# Mutating a nanobody against a Pyxidicoccus RelE family toxin

A phenylalanine on a strand of the target, a type II toxin-antitoxin system RelE family toxin from Pyxidicoccus, lies at the heart of the site this nanobody covers. Hydrophobic neighbours flank it, with arginines and glutamates nearby.

Target sequence: MHPGRIFISQSAEFQLKRLPEDVRLHIETHLENLAAALEQGSPEQLLARLQREDDGFVANVGAALIFFSVDANLRALTVQRLVQVDVQQGGSSR

Starting nanobody: QVKLEESGGGLVQAGGSLRLSCAASGRTFSTYDMGWFRQTPGKERELVAAIRSSGGSPHYADSVKGRFTISRDNAKSTVYLQMNSLKPEDTAVYYCAAQKFGRLSTYWGPGTQVTVSS

Structure prediction before any mutation:
């Protein structure tokens, strides 16, 4: 069925393309499932289950934090930022 | 693969109208969902209108519903945003966006400035 409407910022798309294929596919599947739930279900019920962050939402999927906006009327996700979680202990200087 | 270029932005007085155009180049324009976003400095881009590749019912953000109309002309590979009853809070850079299923990928235009003076 139609997975719903997803837009992605240039910065998030760049970060997504840098990920290993299996991680990227996992994130893509998660986002597609969210969009399908938004398209098919109650936006209010979906939004109530999502983790909020300031004016939007955040999801932790695999090795990444995904910051996104949801518009209930447009039934659309916009992925605003994607931040890789550094799995190397010595490499995580930030 | 599609390249997008917006036009039609400018300075307009409150209550006025502008029509934005987004010309697409590349194959298969008719298969893309299209959206108009706007952005003010220091904030994230906000989706204001969207229209599916099928040309079905458009959708609008509450802040523009009744004032803005999105439409597409597949023969001209162009999407439009008719903006009526403009308000100072509509001042932003407006971006055209194209999205298709599969890998998450969105094509963006460089944006066009709209300034609404009171």
């Amino acid at each position: 069925m139609h997975p719903g409407r997803i837009f992605i910022s240039q910065s998030a798309e760049f970060q997504l393309k840098r990920l290993p294929e299996d991680v990227r596919l996992h994130i893509e599947t998660h986002l597609e499932n969210l969009a399908a739930a938004l398209e098919q279900g109650s936006p209010e019920q979906l939004l109530a289950r999502l983790q909020r962050e300031d004016d939007g939402f955040v999801a932790n999927v695999g090795a990444a934090l995904i910051f996104f906006s949801v518009d209930a009327n447009l039934r659309a996700l916009t992925v605003q930022r994607l931040v890789q979680v550094d799995v190397q202990q010595g490499g995580s200087s930030r | 693969q599609v390249k997008l270029e917006e036009s039609g932005g400018g300075l307009v007085q409150a209550g006025g109208s502008l029509r934005l155009s987004c010309a697409a180049s590349g194959r298969t324009f008719s298969t893309y969902d299209m959206g108009w976003f706007r952005q003010t400095p220091g904030k994230e881009r906000e989706l204001v209108a969207a229209i599916r590749s099928s040309g079905g019912s458009p959708h609008y953000a509450d802040s523009v519903k009744g004032r803005f109309t999105i439409s597409r002309d597949n023969a001209k590979s162009t999407v439009y945003l008719q903006m009526n009853s403009l308000k100072p809070e509509d001042t932003a850079v407006y971006y055209c966006a194209a999205q298709k299923f599969g890998r998450l990928s969105t094509y963006w235009g460089p944006g066009t400035q709209v300034t609404v003076s009171s």

All structures and binding outcomes here come from computation, and none is measured. Numbering runs sequentially along each chain, not by an antibody scheme. Mutations are always in the binder, and each mutant is made from and compared with the baseline, the best design so far.

## Ser105His

Ser105 in CDR3 hydrogen-bonds to target Glu13. Is predicted binding lost with Ser105His?

Result: No, it is gained, and this mutant becomes the baseline. Histidine keeps the hydrogen bond and also rests against Glu13, so the ring's added contact probably helps.

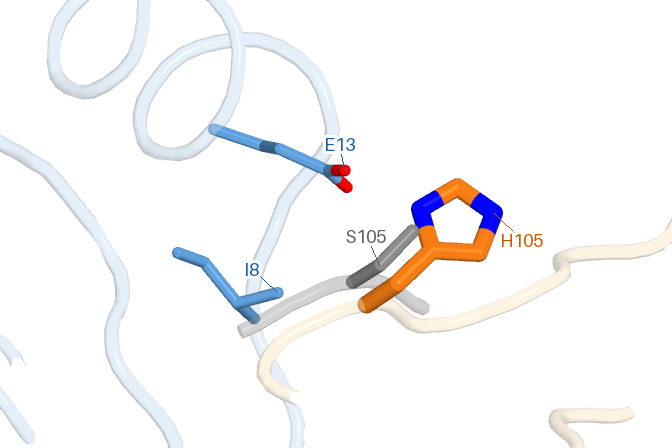
Ser105His beside target Ile8 and Glu13, with the old side chain gray, the new one orange and target residues blue. The close-ups each come from a single predicted structure, whose polar contacts are dashed; some don't hold up in repeat predictions, and the text doesn't count them.

## Arg52Phe and Leu104Met

Arg52 in CDR2 touches target His2 and Arg5 and forms a salt bridge with Glu39. Leu104 in CDR3 nestles among target Ile6, Ile8, Leu16 and Glu28. Do Arg52Phe and Leu104Met give the target a stronger predicted partner?

Result: No, a far weaker one. The binder cannot be placed reliably, and neither mutation can be blamed alone.

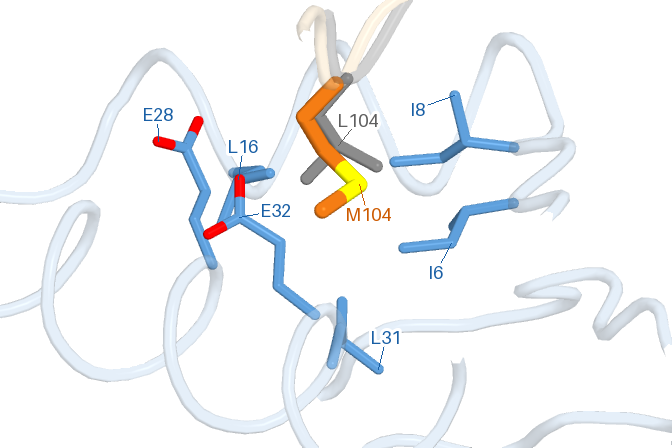
Leu104Met among target Ile6, Ile8, Leu16 and Glu28.

## Ser54Asn and Leu104Ile

Ser54 in CDR2 makes no lasting target contact, while Leu104 occupies the largely hydrophobic patch around target Ile6 and Ile8. Which way does predicted affinity move with Ser54Asn and Leu104Ile?

Result: Upward, and both mutations join the baseline. Asn54 remains unengaged, while Ile104 trades target Leu16 for Leu31. A better fit of isoleucine is plausible, though its effect is not isolated.

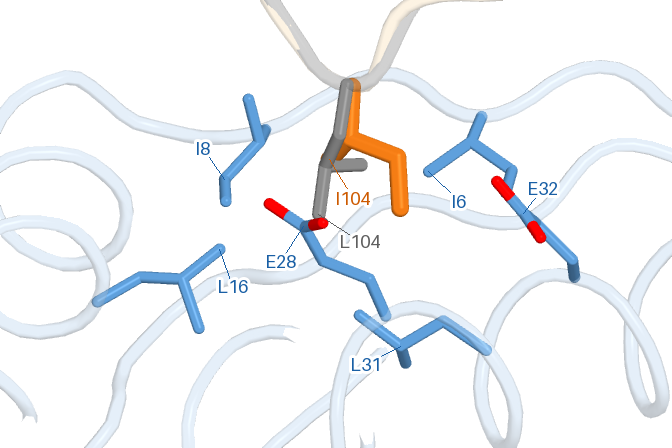
Leu104Ile among target Ile6, Ile8, Leu16 and Leu31.

## Asp33Tyr and Phe101Met

Asp33 in CDR1 forms a salt bridge with target Arg5, and Phe101 in CDR3 leans on target Pro3. Do Asp33Tyr and Phe101Met compromise modelled recognition?

Result: Yes, severely. Tyr33 touches target His2, Arg5 and Phe7 but offers no countercharge, and Met101 only grazes Pro3. Binder Asp62 also loses its hydrogen bond to target Asn73. Either mutation could be responsible.

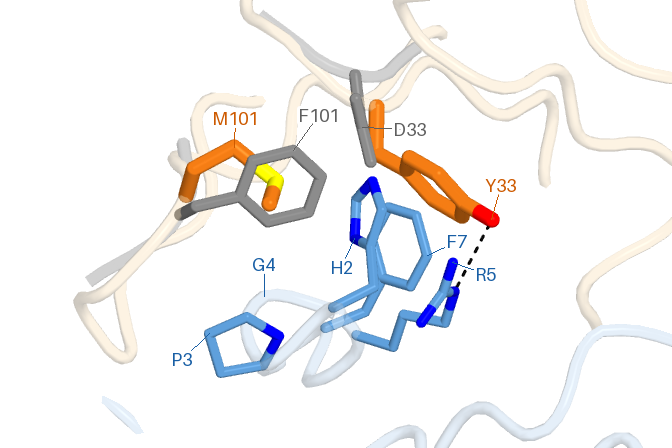
Asp33Tyr and Phe101Met near target His2, Pro3, Arg5 and Phe7.

## Thr106Val

Thr106 in CDR3 lies against target Ile8 and hydrogen-bonds to its backbone. Is predicted binding lost with Thr106Val?

Result: Yes, it declines sharply, and no dependable binding arrangement emerges. Valine has nearly threonine's shape but lacks its hydroxyl, which suggests that the hydrogen bond matters.

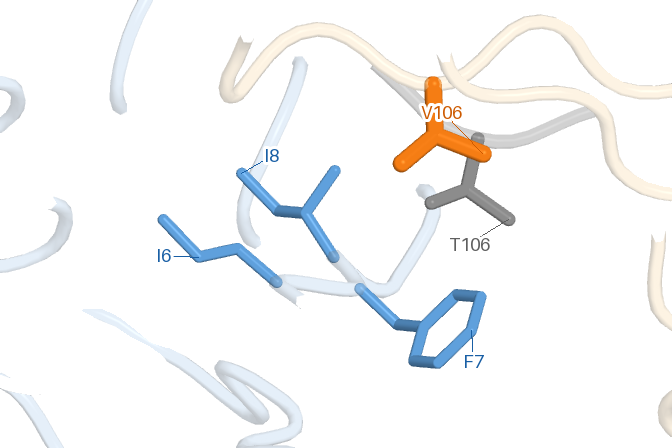
Thr106Val beside target Ile6, Phe7 and Ile8.

## Phe101Ser and Ile104His

Phe101 meets target Pro3, and Ile104 meets target Ile6, Ile8, Glu28 and Leu31. Are Phe101Ser and Ile104His expected to make a stronger partner than the baseline?

Result: No, a much weaker one, whose placement is uncertain. Both mutations replace hydrophobic side chains with polar ones, probably costing packing, but their effects cannot be separated.

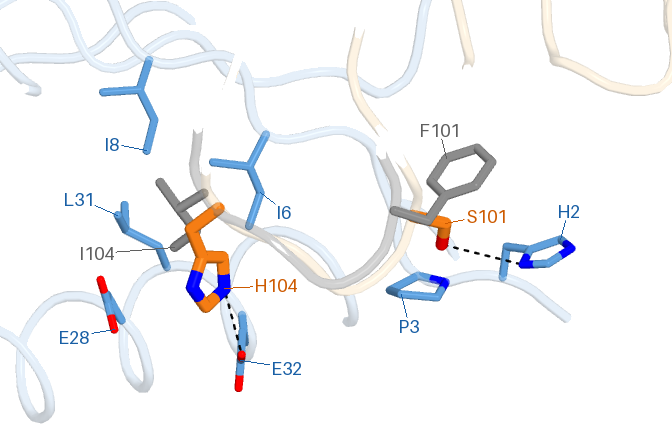
Phe101Ser and Ile104His near target Pro3, Ile6, Ile8 and Leu31.

## His105Asn

His105 rests against target Glu13 and hydrogen-bonds to it. In which direction does computed affinity move with His105Asn?

Result: Steeply downward. Asn105 only brushes target Ile8 and Glu13. Its amide can donate hydrogen bonds but apparently lacks the geometry to do so here.

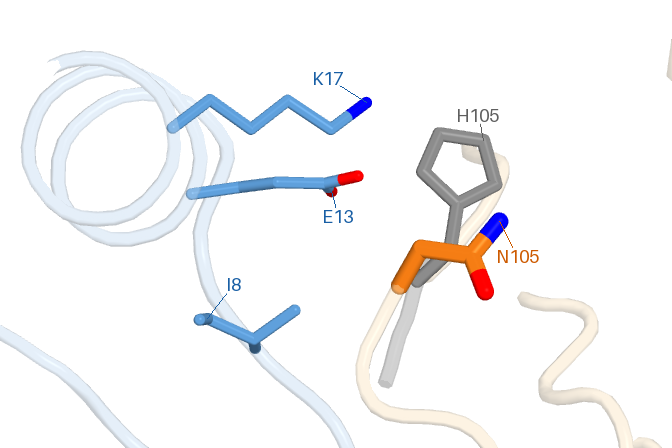
His105Asn near target Ile8, Glu13 and Lys17.

## Phe101Pro and His105Asp

Phe101 covers target Pro3, while His105 engages target Glu13. Do Phe101Pro and His105Asp compromise predicted recognition?

Result: Yes, badly, leaving no trustworthy model of the complex. Aspartate may repel Glu13 and proline may distort CDR3, though neither is tested alone.

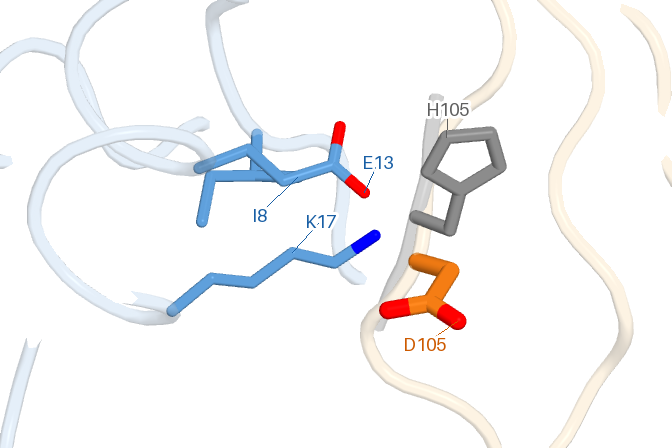
His105Asp near target Ile8, Glu13 and Lys17.

## Ala97Asp

Ala97, at the base of CDR3, touches target Phe7, the central phenylalanine. Is modelled binding lost with Ala97Asp?

Result: Yes, it declines greatly. Asp97 forms a salt bridge with target Arg5, but the binder shifts and loses framework contacts with target Thr78 and Gln80. A charge probably sits poorly against the aromatic ring.

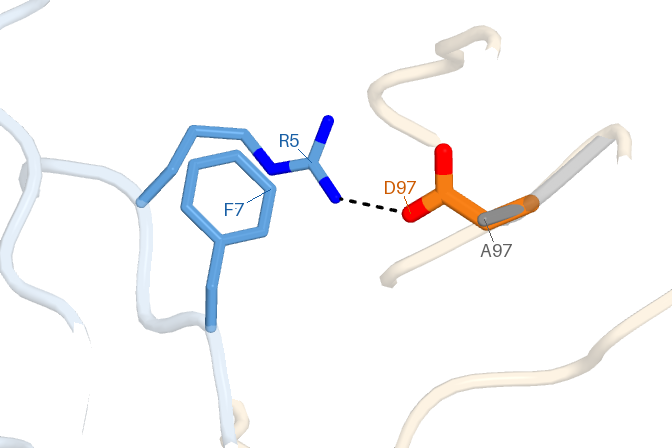
Ala97Asp near target Arg5 and Phe7, with the old binder laid onto the new pose.

## Ile104Lys

Ile104 sits between target strand residues Ile6 and Ile8 and helix residues Glu28 and Leu31. Does Ile104Lys give the target a stronger predicted partner?

Result: No, a far weaker one, with no reliable docking position. Although Glu28 offers an opposite charge, the patch seems too hydrophobic for lysine.

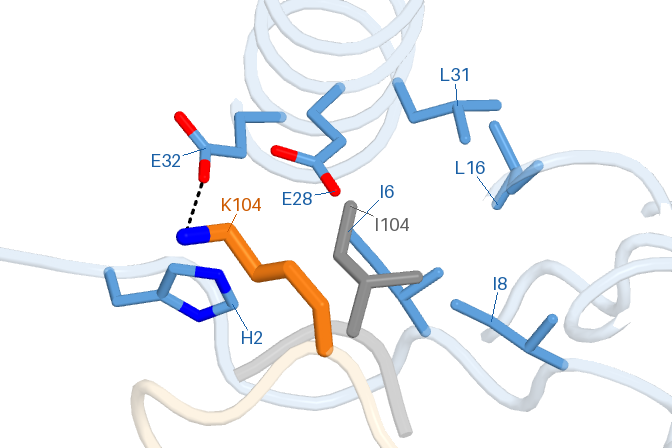
Ile104Lys among target Ile6, Ile8, Glu28 and Leu31.

## Ile104Tyr

Ile104 presents a branched aliphatic side chain to that same patch. Where does predicted affinity go with Ile104Tyr?

Result: Far downward. Tyr104 touches target Glu28 and hydrogen-bonds to its backbone, but gives up Ile6, Ile8 and Leu31. The ring is probably too bulky to settle among them.

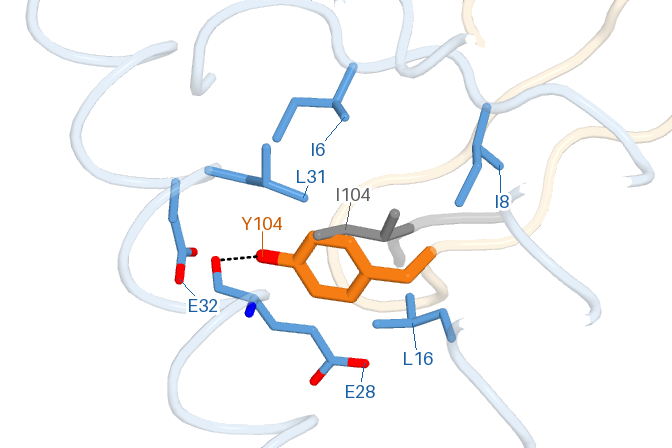
Ile104Tyr among target Ile6, Ile8, Glu28 and Leu31.

## His105Lys

His105 offers target Glu13 both a ring surface and a hydrogen bond. Does His105Lys compromise computed recognition?

Result: Yes, recognition suffers. Lys105 stays against Glu13 and forms a salt bridge with it, but also approaches target Lys17. Repulsion there may outweigh the new attraction.

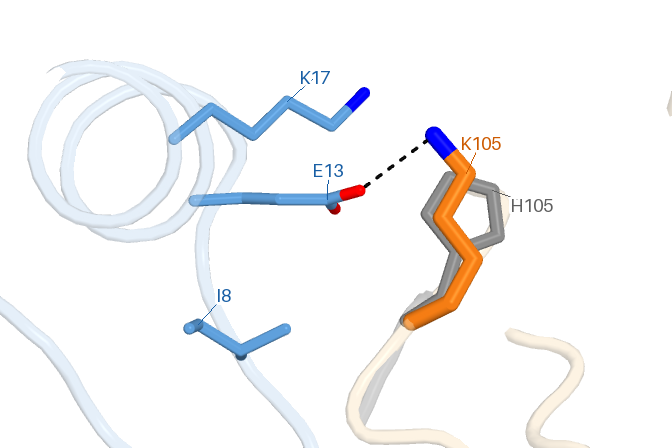
His105Lys near target Glu13 and Lys17.

## Arg52Lys

In the current baseline, Arg52 hydrogen-bonds to target His2 and lies against both His2 and the positively charged Arg5. Is predicted binding lost with Arg52Lys?

Result: Yes, it declines. Lys52 forms a salt bridge with target Glu39 but loses His2, and binder Trp108 loses its packing against target Ile8. Repulsion from Arg5 presumably persists, with less contact to offset it.

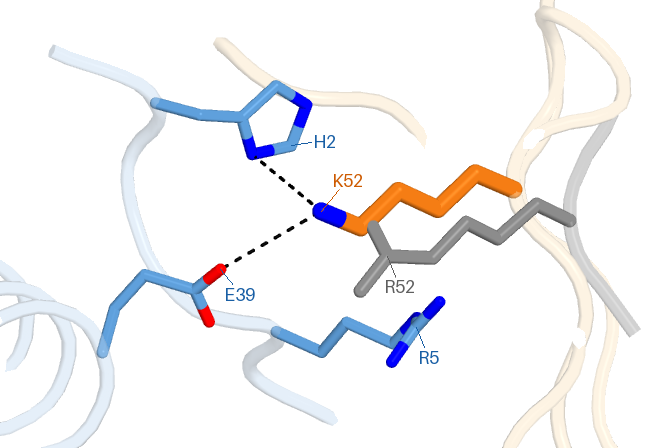
Arg52Lys near target His2, Arg5 and Glu39.

## Arg52Tyr

Arg52 engages target His2 while holding its charge close to target Arg5. Is Arg52Tyr predicted to give the target a stronger partner?

Result: Yes, a far stronger one, which becomes the baseline. Tyr52 lies against His2 and Arg5 and hydrogen-bonds to target Glu39. Binder Asp33 and Gln99 also close against Arg5, although Trp108 again loosens on target Ile8. Tyrosine likely removes repulsion while preserving packing, and it has a hydroxyl that the earlier Phe52 lacks.

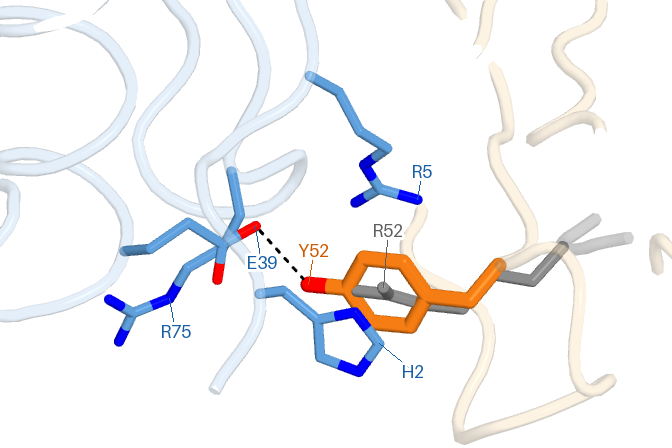
Arg52Tyr near target His2, Arg5 and Glu39.

## Asp33Thr

Asp33 now rests against target Arg5. Which way does modelled affinity move with Asp33Thr?

Result: Sharply downward. Thr33 merely skims target Gly4 and Phe7, and binder Gln99 loses touch with Arg5. Aspartate's negative charge may help hold that arginine in place.

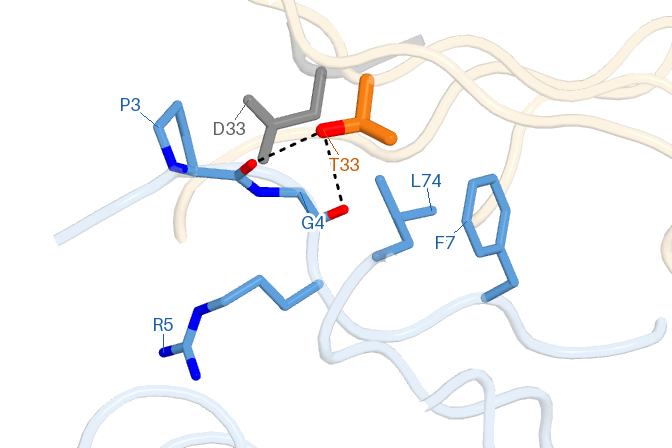
Asp33Thr near target Gly4, Arg5 and Phe7.

## Tyr52Asn

Tyr52 spans target His2, Arg5 and Glu39. Does Tyr52Asn compromise predicted recognition?

Result: Yes, it does. Asn52 hydrogen-bonds to Arg5 but reaches neither His2 nor Glu39, suggesting that tyrosine's size matters as well as its neutrality.

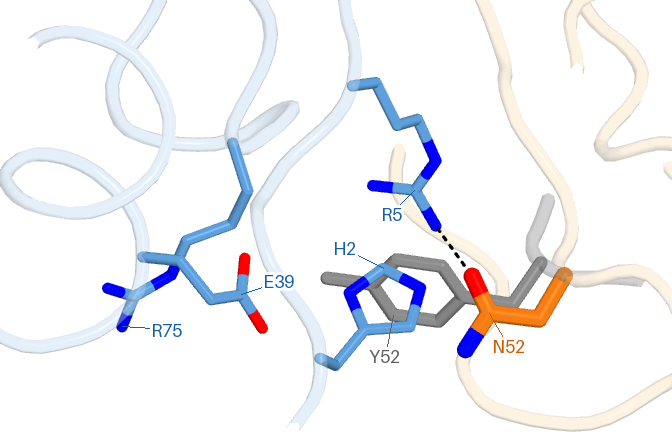
Tyr52Asn near target His2, Arg5 and Glu39.

## Met34Val

Met34 in CDR1 has only glancing contact with target Phe7. Is predicted binding lost with Met34Val?

Result: No, it is preserved at about the same level, and the baseline keeps methionine. Val34 is equally peripheral, which probably explains why little changes.

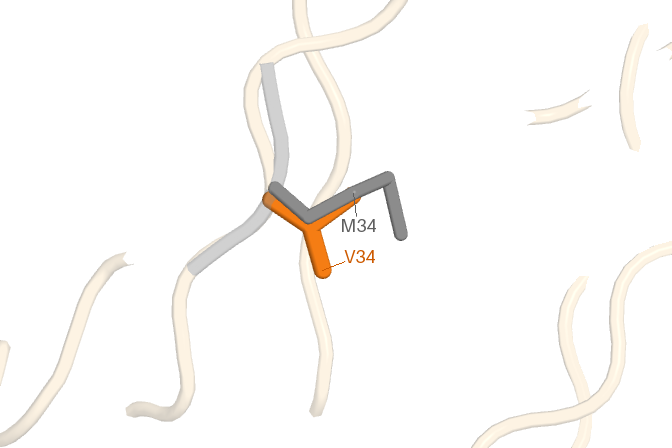
Met34Val, with no target residue close enough to be drawn.

## What does this target want from a binder?

The best design carries Arg52Tyr, Ser54Asn, Leu104Ile and Ser105His. It is predicted to bind far better than the starting nanobody, with a confidently modelled interface.

Final sequence: QVKLEESGGGLVQAGGSLRLSCAASGRTFSTYDMGWFRQTPGKERELVAAIYSNGGSPHYADSVKGRFTISRDNAKSTVYLQMNSLKPEDTAVYYCAAQKFGRIHTYWGPGTQVTVSS

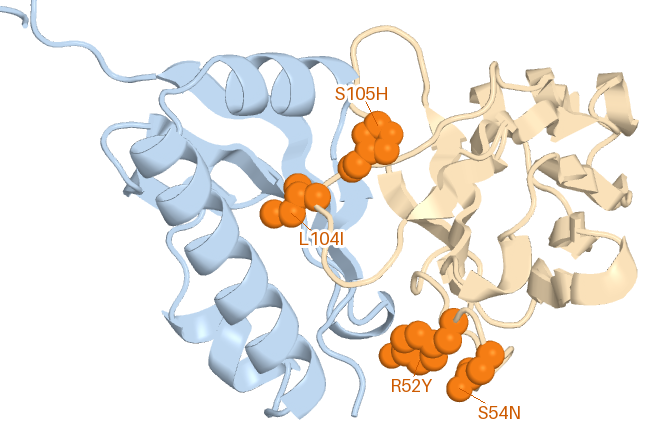
The whole final complex, with the target pale blue, the binder pale orange and side chains that differ from the start as orange spheres.

The predictions favor nonpolar cover for target Phe7, including a small Ala97, and hydrogen bonds to the adjoining backbone, notably from the Thr106 hydroxyl. Binder Phe37 and Leu47 add to the cover and Gln99 and Trp108 to the bonding, though none of these four is varied.

Around target Arg5, they favor an acidic Asp33 and a neutral, aromatic Tyr52 that reaches target Glu39. Binder position 104 suits a branched aliphatic side chain, and position 105 a histidine against target Glu13. Phe101 covers target Pro3, but its contribution is never isolated.

The predictions argue against aspartate at binder position 97, lysine or tyrosine at 104, asparagine or lysine at 105, positive charge at 52, and removing the acid at 33 or the hydroxyl at 106. A new salt bridge or hydrogen bond seems a poor trade here when it costs existing packing or brings like charges together.